# Designing a minibinder against the UPF0122 protein KHW57_04415

One place from the end of the target chain sits an isoleucine that offers a binder two things at once: a greasy side chain to cover and a stretch of backbone to hydrogen-bond. The target is the UPF0122 protein KHW57_04415 from a *Clostridium* species, and the binder is a 74-residue minibinder. The structures here are predictions, and the calls of stronger or weaker binding were computed from them; nothing was measured.

Target sequence: MEEFIYYNELYDIYKPLLTIKQQQYFEEYYYNNLSLSEISENYDISRNAISKQINVIRDKLKDYENKLNLHTKKEKIYKALESTSDHAVAEIIKNII

Starting binder sequence: MSSRAELRAIIVELIDMLSELADLLERKRERRARERGRGGPTEEDREEDEQTERMLRVLRRKLRAALELKRALQ

The two are predicted to dock like this:
């Protein structure tokens, strides 16, 4: 569960670095909650091939984060905003993120 | 410590994050152009390039907004 949320958060940042096909598979699995079997049927690809593709996508997202730390930076920004008393500016910053 | 200085530091972190993402997308675009070959762009290439351009426009707009906010807090 916690790992599921983490990959969604990485995807929100790194989505544009994935191919469009990779984005489609990730979103079907993580956003639309389709099973591997359902994705297999929708895209006419074996269940094992879809499972492998999801793993490749997760590995890519982790590799980007290991190199770039953008999720870590985003979390640091949100944590810092919790302590600020200027709610108006904090909301502007959150809307830009 | 002033909350103004704290907010400026947060905005600097945001600008850094957005700049790194934009740089990554620009490098992806350059790499794809280099590797495309003599046949020109495929339909898949056009779709990928359009997505990259849309995201760059979004990131550049966000960077402009962050820079304006940073200036307003000086």
């Amino acid at each position: 569960m916690e790992e599921f949320i983490y990959y969604n958060e990485l995807y929100d940042i790194y989505k544009p670095l994935l191919t469009i096909k990779q984005q489609q598979y990730f979103e079907e699995y993580y956003y639309n909650n389709l099973s591997l079997s359902e994705i297999s049927e929708n895209y006419d690809i074996s269940r094992n091939a879809i499972s492998k593709q999801i793993n490749v996508i997760r590995d890519k997202l982790k590799d980007y984060e290991n190199k770039l730390n953008l999720h870590t930076k985003k979390e640091k920004i949100y944590k810092a905003l919790e302590s600020t008393s200027d709610h108006a500016v904090a909301e502007i910053i959150k809307n830009i993120i | 410590m002033s909350s103004r200085a704290e907010l400026r530091a947060i905005i600097v972190e945001l600008i850094d994050m957005l700049s790194e993402l934009a740089d990554l997308l620009e490098r992806k675009r350059e790499r794809r152009a280099r590797e495309r070959g003599r046949g020109g762009p495929t339909e898949e290439d056009r779709e990928e390039d359009e997505q990259t351009e849309r995201m760059l426009r979004v990131l550049r707009r966000k960077l402009r907004a962050a820079l304006e906010l940073k200036r307003a807090l000086q």

That isoleucine is the target's I96. In the starting model, two binder helices lay across the site. Helix 1 ran a greasy stripe (L7, I10, I11, L14, M17, L21, L24, L25) over the target's V89, I93, I96, L70, L68 and P16, with acidic E13, D16 and E20 near the target's lysines K73 and K76. Helix 2 placed K62, A65 and A66 at I96, L69 and L73 near V89, and E47, E48 and Q51 around I20 and Q23. Each variant below was compared with the working design, the best binder so far.

Variant 1. The swap was M17E, midway along helix 1, where the methionine packed on the target's L70 and K74. Given M17E, the model expected binding to be about unaltered, so M17 stayed. The glutamate lay against K73 instead, and the whole pose shifted a little. Its negative charge suits a lysine, which may have made up for the lost greasy contact.

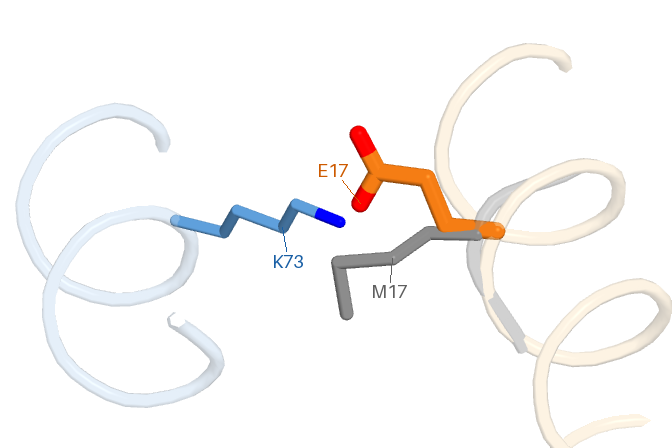
M17E beside the target's K73, with the old side chain in gray, the new one in orange and the target in blue. The close-ups each come from a single predicted structure, whose polar contacts are dashed; a bond that most other predictions lack is treated as absent in the text.

Variant 2. Two swaps came together: L7Q, near the start of helix 1, and Q51R on helix 2. L7 packed on the target's T84, D86 and V89, while Q51 hydrogen-bonded to Q23. In the event of this pair, predicted affinity for the target fell a long way, and neither swap was kept. Q7 still touched D86 and V89 and gained a hydrogen bond to D86, and R51 kept the bond to Q23. Elsewhere, E20 lost its salt bridge with K73. The contacts don't show which swap did the harm.

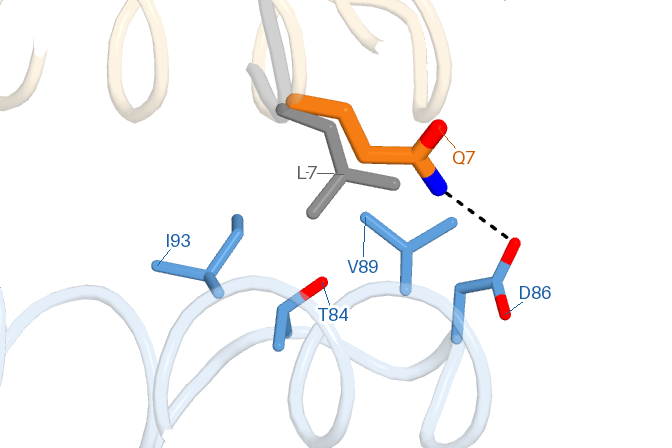
L7Q beside the target's T84, D86, V89 and I93.

Variant 3. L24Y, in the later part of helix 1, was paired with K62I on helix 2. L24 packed on the target's L17 and L68; K62 packed on I96 and hydrogen-bonded to the backbone of I96 and I97. With both swaps, the binder was predicted to rank far below the working design, which went on unchanged. The model could not place this complex reliably, so there are no new contacts to read. Isoleucine cannot make the side-chain hydrogen bonds that K62 made, a likely part of the problem, though the pair leaves L24Y's share open.

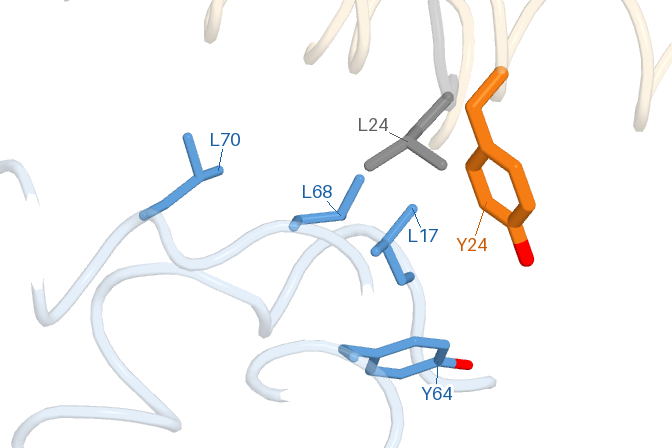
L24Y beside the target's L17, Y64, L68 and L70.

Variant 4. I10F on helix 1 came with E48R on helix 2. I10 packed on the target's A80, L81 and I93; E48 packed on T19 and I20 and hydrogen-bonded to the backbone of I20. Computed against the working design, the pair came out strongly negative for binding and was dropped. F10 kept only A80, and R48 kept only its packing on I20. A phenylalanine is bulkier than an isoleucine and may have fitted poorly here, but the two swaps were not separated.

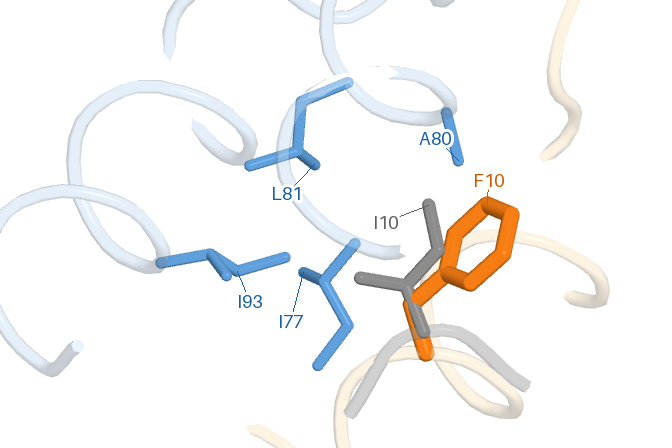
I10F beside the target's I77, A80, L81 and I93.

Variant 5. The swap was A66M on helix 2, where the small alanine packed on the target's I96. With A66M, the binder's predicted hold on the target loosened, and the alanine stayed. M66 still met I96, but L14 lost its contact with I96 and I10 lost I93. The longer side chain probably took up room that its neighbors had been using.

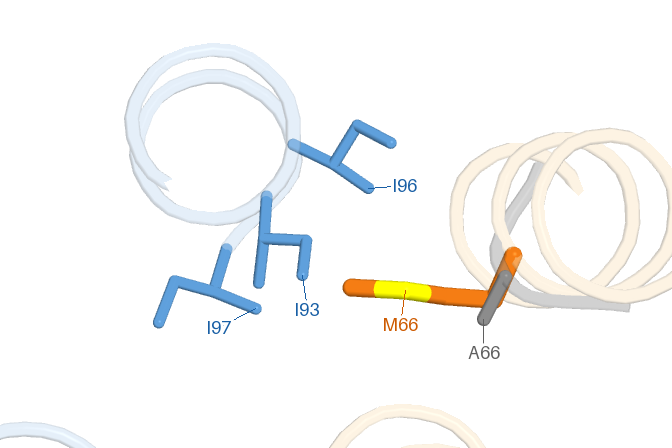
A66M beside the target's I93, I96 and I97.

Variant 6. E13K reversed a charge on helix 1. E13 formed a salt bridge with the target's K76 and packed on I77. Given E13K, the model expected binding to stay about the same, and E13 remained in the working design. K13 gave up the salt bridge, as a positive charge facing a lysine must, yet still packed on I77. That retained contact may have softened the loss.

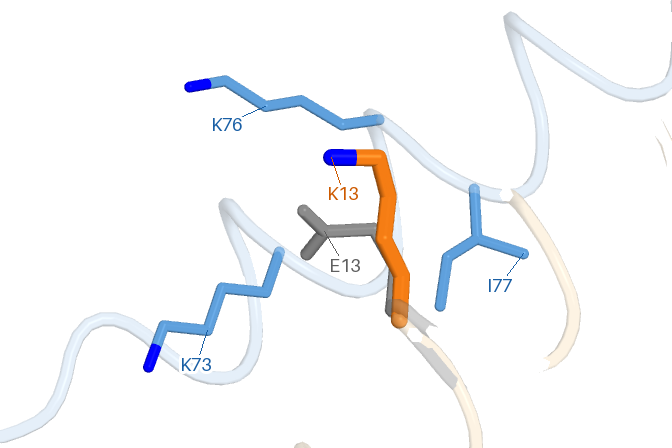
E13K beside the target's K73, K76 and I77.

Variant 7. K62L changed helix 2 at the lysine that packed on the target's I96 and hydrogen-bonded to the backbone of I96 and I97. In the event of K62L, affinity was predicted to drop severely, so K62 was retained. Again the model gave no trustworthy placement. Leucine is greasy enough for I96 but has no polar group to bond with the backbone, which is the likeliest reason, and here no second swap clouds the picture.

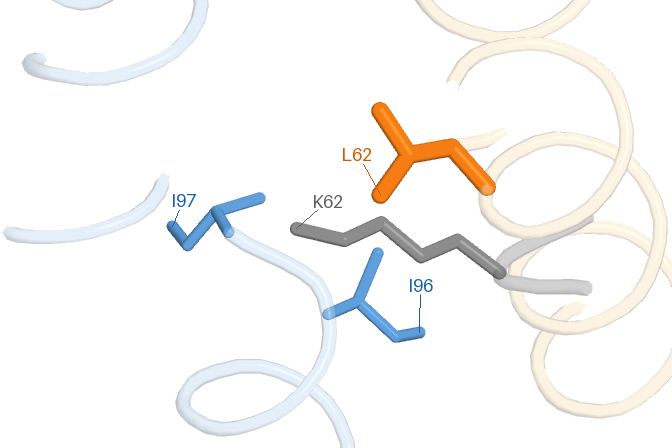
K62L beside the target's I96 and I97.

Variant 8. L7M and L24Y, both on helix 1, were made together. L7 packed on the target's T84, D86 and V89, and L24 on L17 and L68. With the pair, the binder was predicted to rank alongside the working design, and neither swap was carried forward. M7 kept all its contacts and added A90; Y24 kept its own and added Y64. Both new side chains are still largely greasy, which fits the small effect.

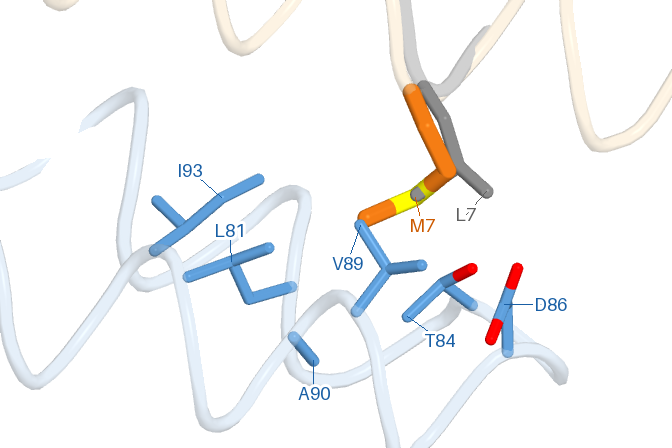
L7M beside the target's L81, T84, D86, V89, A90 and I93.

Variant 9. E48Y was a single swap on helix 2, where E48 packed on the target's T19 and I20 and hydrogen-bonded to the backbone of I20. Computed against the working design, E48Y came out flat for binding, and E48 stayed. Y48 still packed on I20 and now hydrogen-bonded to the backbone of P16. Tyrosine has both a ring for packing and a hydroxyl for bonding, so it could plausibly stand in for the glutamate.

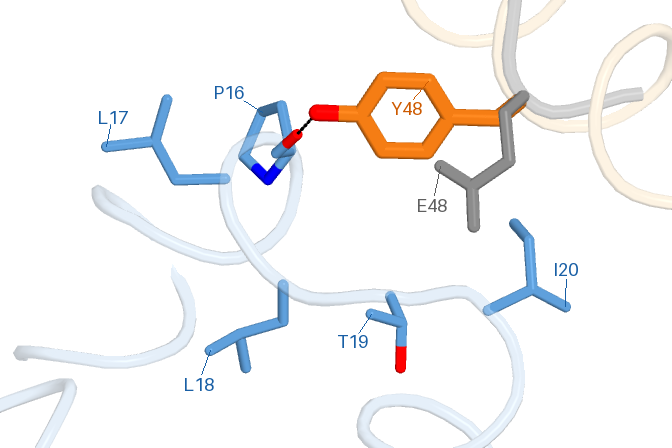
E48Y beside the target's P16, L17, L18, T19 and I20.

Variant 10. S3E, at the start of helix 1, was combined with E47A on helix 2. S3 had no steady contact with the target, while E47 packed on I20. With these swaps, the predicted hold on the target tightened, and both were carried into the working design. E3 hydrogen-bonded to T84 and S85 and to the backbone of S85 and D86, while A47 hardly reached I20. The longer, polar glutamate probably helped by reaching that loop, but the swaps were never tested apart.

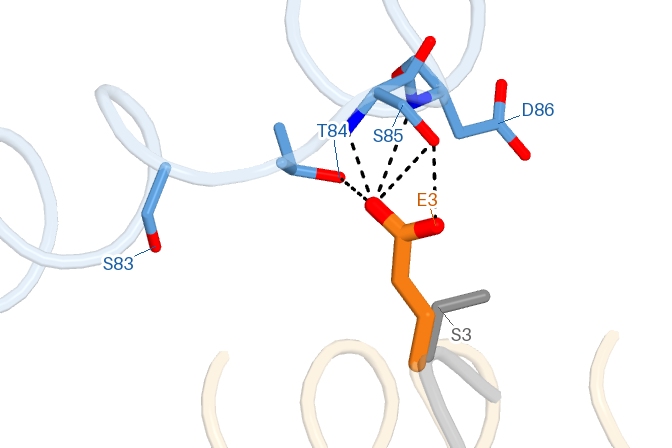
S3E beside the target's S83, T84, S85 and D86.

Variant 11. The swap was D16G on helix 1. In the updated working design, D16 no longer had a steady contact with the target. Given D16G, the model expected binding to be roughly unaltered, and D16 stayed. The glycine made no contact either, so there was little at the interface to lose.

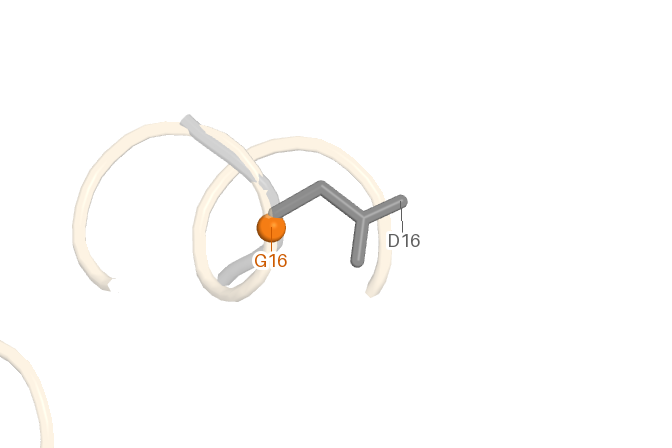
D16G, with no target residue close enough to be drawn.

Variant 12. L14F on helix 1 was paired with Q51S on helix 2. L14 packed on the target's I96 and I97; Q51 packed on I20 and hydrogen-bonded to Q23. In the event of both swaps, affinity was predicted to decrease, and the working design kept L14 and Q51. F14 held on to I96 and I97, but the shorter S51 lost Q23 and met L17 instead. The pose shifted, and I10 came away from A80, L81 and I93. Which swap was responsible remains open.

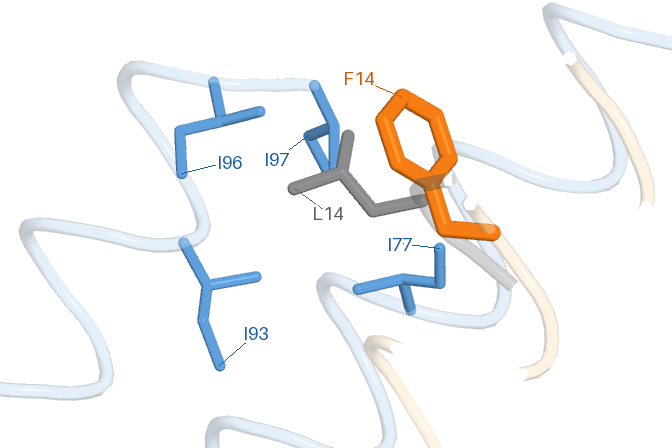
L14F beside the target's I77, I93, I96 and I97.

Variant 13. I11K and E13D sat close together on helix 1. I11 packed on the target's I93, and E13 on I77. With the pair, the binder was predicted to rank far below the working design, and both swaps were left out. The binder settled into a different pose, with K11 against I96 and D13 touching nothing steadily. A charged lysine is a poor match for a greasy isoleucine surface, a plausible cause, though the shorter D13 may have contributed.

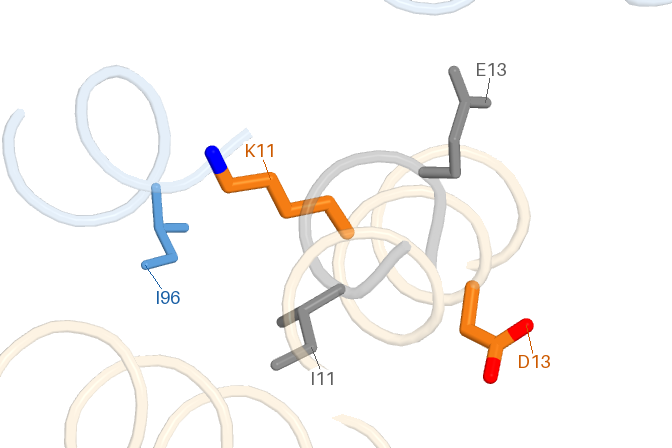
I11K and E13D beside the target's I96, with the old binder laid onto the new pose.

Variant 14. L7K put a charge near the start of helix 1, where L7 packed on the target's D86 and V89. Computed against the working design, L7K came out about flat for binding, so L7 was kept. K7 held both contacts and added a salt bridge with D86, as opposite charges allow. Meanwhile E3 lost its contacts with T84 and its bond to the backbone of S85, so gain and loss may have canceled.

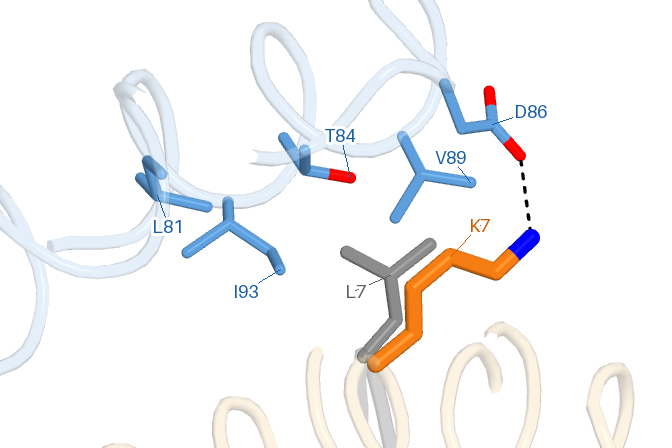
L7K beside the target's L81, T84, D86, V89 and I93.

Variant 15. L24M on helix 1 was joined by K62F on helix 2. L24 packed on the target's L17 and L68; K62 packed on I96 and hydrogen-bonded to the backbone of I96 and I97. With both swaps, the predicted hold on the target loosened drastically, and the working design did not change. The new side chains could not be placed with confidence. Phenylalanine, like leucine and isoleucine, cannot replace the lysine's hydrogen bonds, which probably weighed most here.

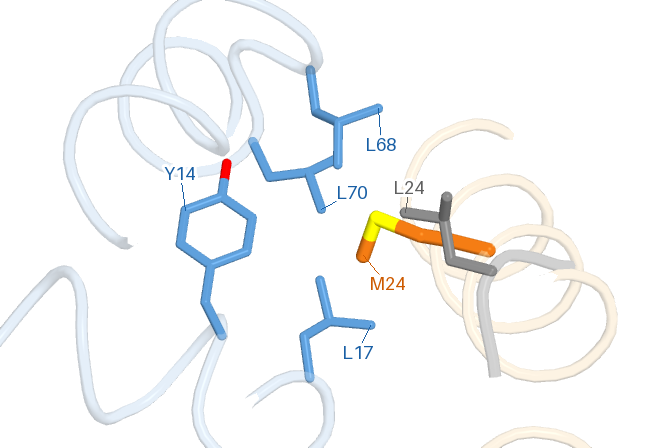
L24M beside the target's Y14, L17, L68 and L70.

Variant 16. L24Q was a single swap on helix 1, at the leucine packing on the target's L17 and L68. Given L24Q, the model expected improved binding, and Q24 joined S3E and E47A in the working design. Q24 touched the same two leucines. Elsewhere, E13 gained a salt bridge with K73 while E20 lost its own, and A66 lost I96. These contacts don't clearly explain the gain.

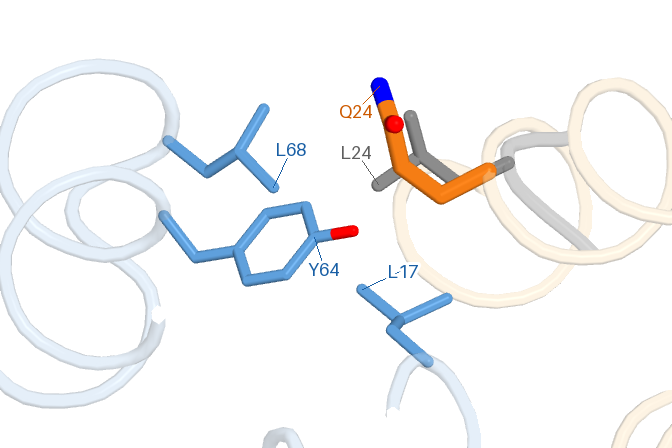
L24Q beside the target's L17, Y64 and L68.

Variant 17. E13K was tried again, now on the updated working design, where E13 made salt bridges with the target's K73 and K76 and packed on I77. In the event of E13K, affinity was predicted to stay about put, and E13 remained. K13 lost both salt bridges but kept I77, much as before. Packing by the lysine's long carbon chain may again have offset the lost charge pairing.

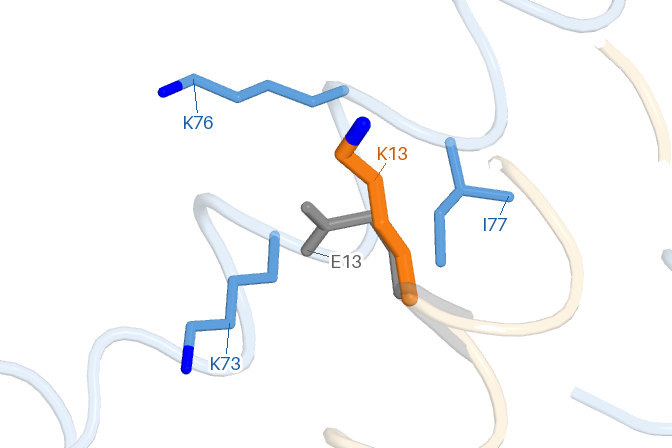
E13K beside the target's K73, K76 and I77.

Variant 18. L14I and L25I both reshaped greasy side chains on helix 1. L14 packed on the target's I96 and I97, and L25 on P16 and L17. With the pair, the binder was predicted to rank alongside the working design, which kept both leucines. I14 met I77, I93 and I97 rather than I96, and I25 kept P16 and L17. Leucine and isoleucine are alike in size and greasiness, which fits the result.

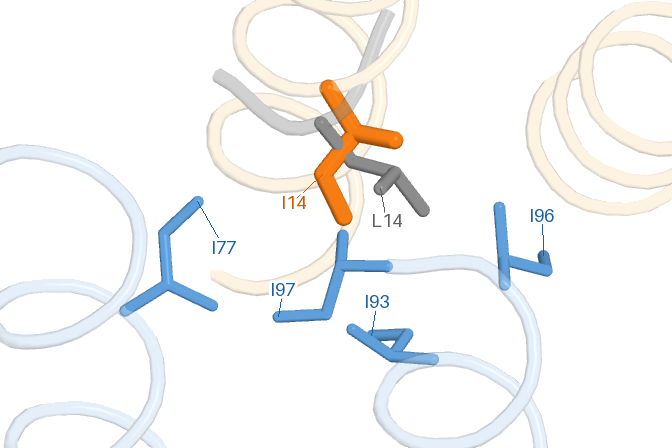
L14I beside the target's I77, I93, I96 and I97.

Variant 19. L25I was then made alone, at the leucine packing on the target's P16 and L17. Computed against the working design, it came out about flat for binding and was not adopted. I25 touched the same two residues, as its similar size and greasiness would suggest.

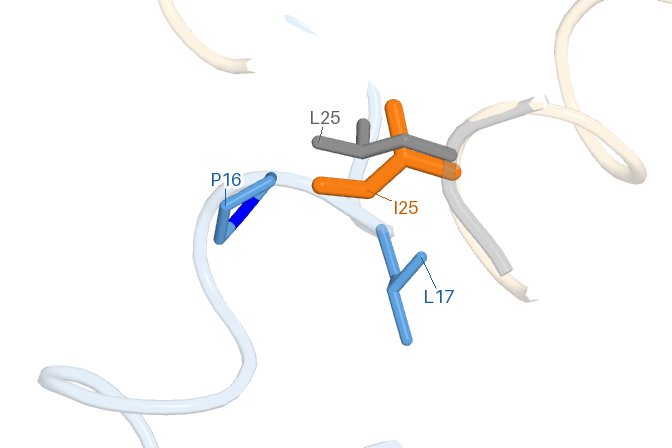
L25I beside the target's P16 and L17.

The overall best was therefore the design from variant 16, carrying S3E, E47A and L24Q. It was predicted to bind far better than the starting design.

Final binder sequence: MSERAELRAIIVELIDMLSELADQLERKRERRARERGRGGPTEEDRAEDEQTERMLRVLRRKLRAALELKRALQ

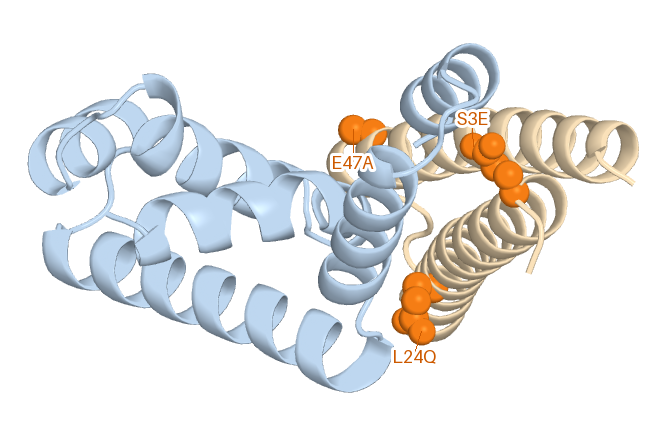
The whole final complex, with the target in pale blue, the binder in pale orange and the side chains that differ from the start as orange spheres.

What does this target want from a binder? Above all, the predictions favor a lysine at position 62, covering the target's I96 while hydrogen-bonding to the backbone of I96 and I97. Leucine alone was strongly unfavorable there, and isoleucine and phenylalanine failed in company with other swaps. Beside it, position 66 favors something small, since methionine weakened the predicted binding.

Along helix 1, the predictions favor greasy side chains at 10, 11 and 14, facing I77, A80, L81, I93, I96 and I97. Phenylalanine at 10 and lysine at 11 are best avoided, though each was tested only with a partner. Isoleucine looks acceptable at 14 and at 25, where P16 and L17 need covering. Position 24 is more tolerant: glutamine was favored there, and tyrosine did no clear harm in one pair.

At the T84 to D86 loop, a glutamate at position 3 looks worthwhile for its hydrogen bonds, with the caution that it arrived alongside E47A. Position 7 accepted lysine, and methionine in a pair. The target's lysines seem to invite acidic partners, yet E13K cost little twice, so those salt bridges look optional. On helix 2, tyrosine could replace E48, while Q51 is safer left alone: both pairs that changed it lost predicted affinity, though neither proves that Q51 was the cause.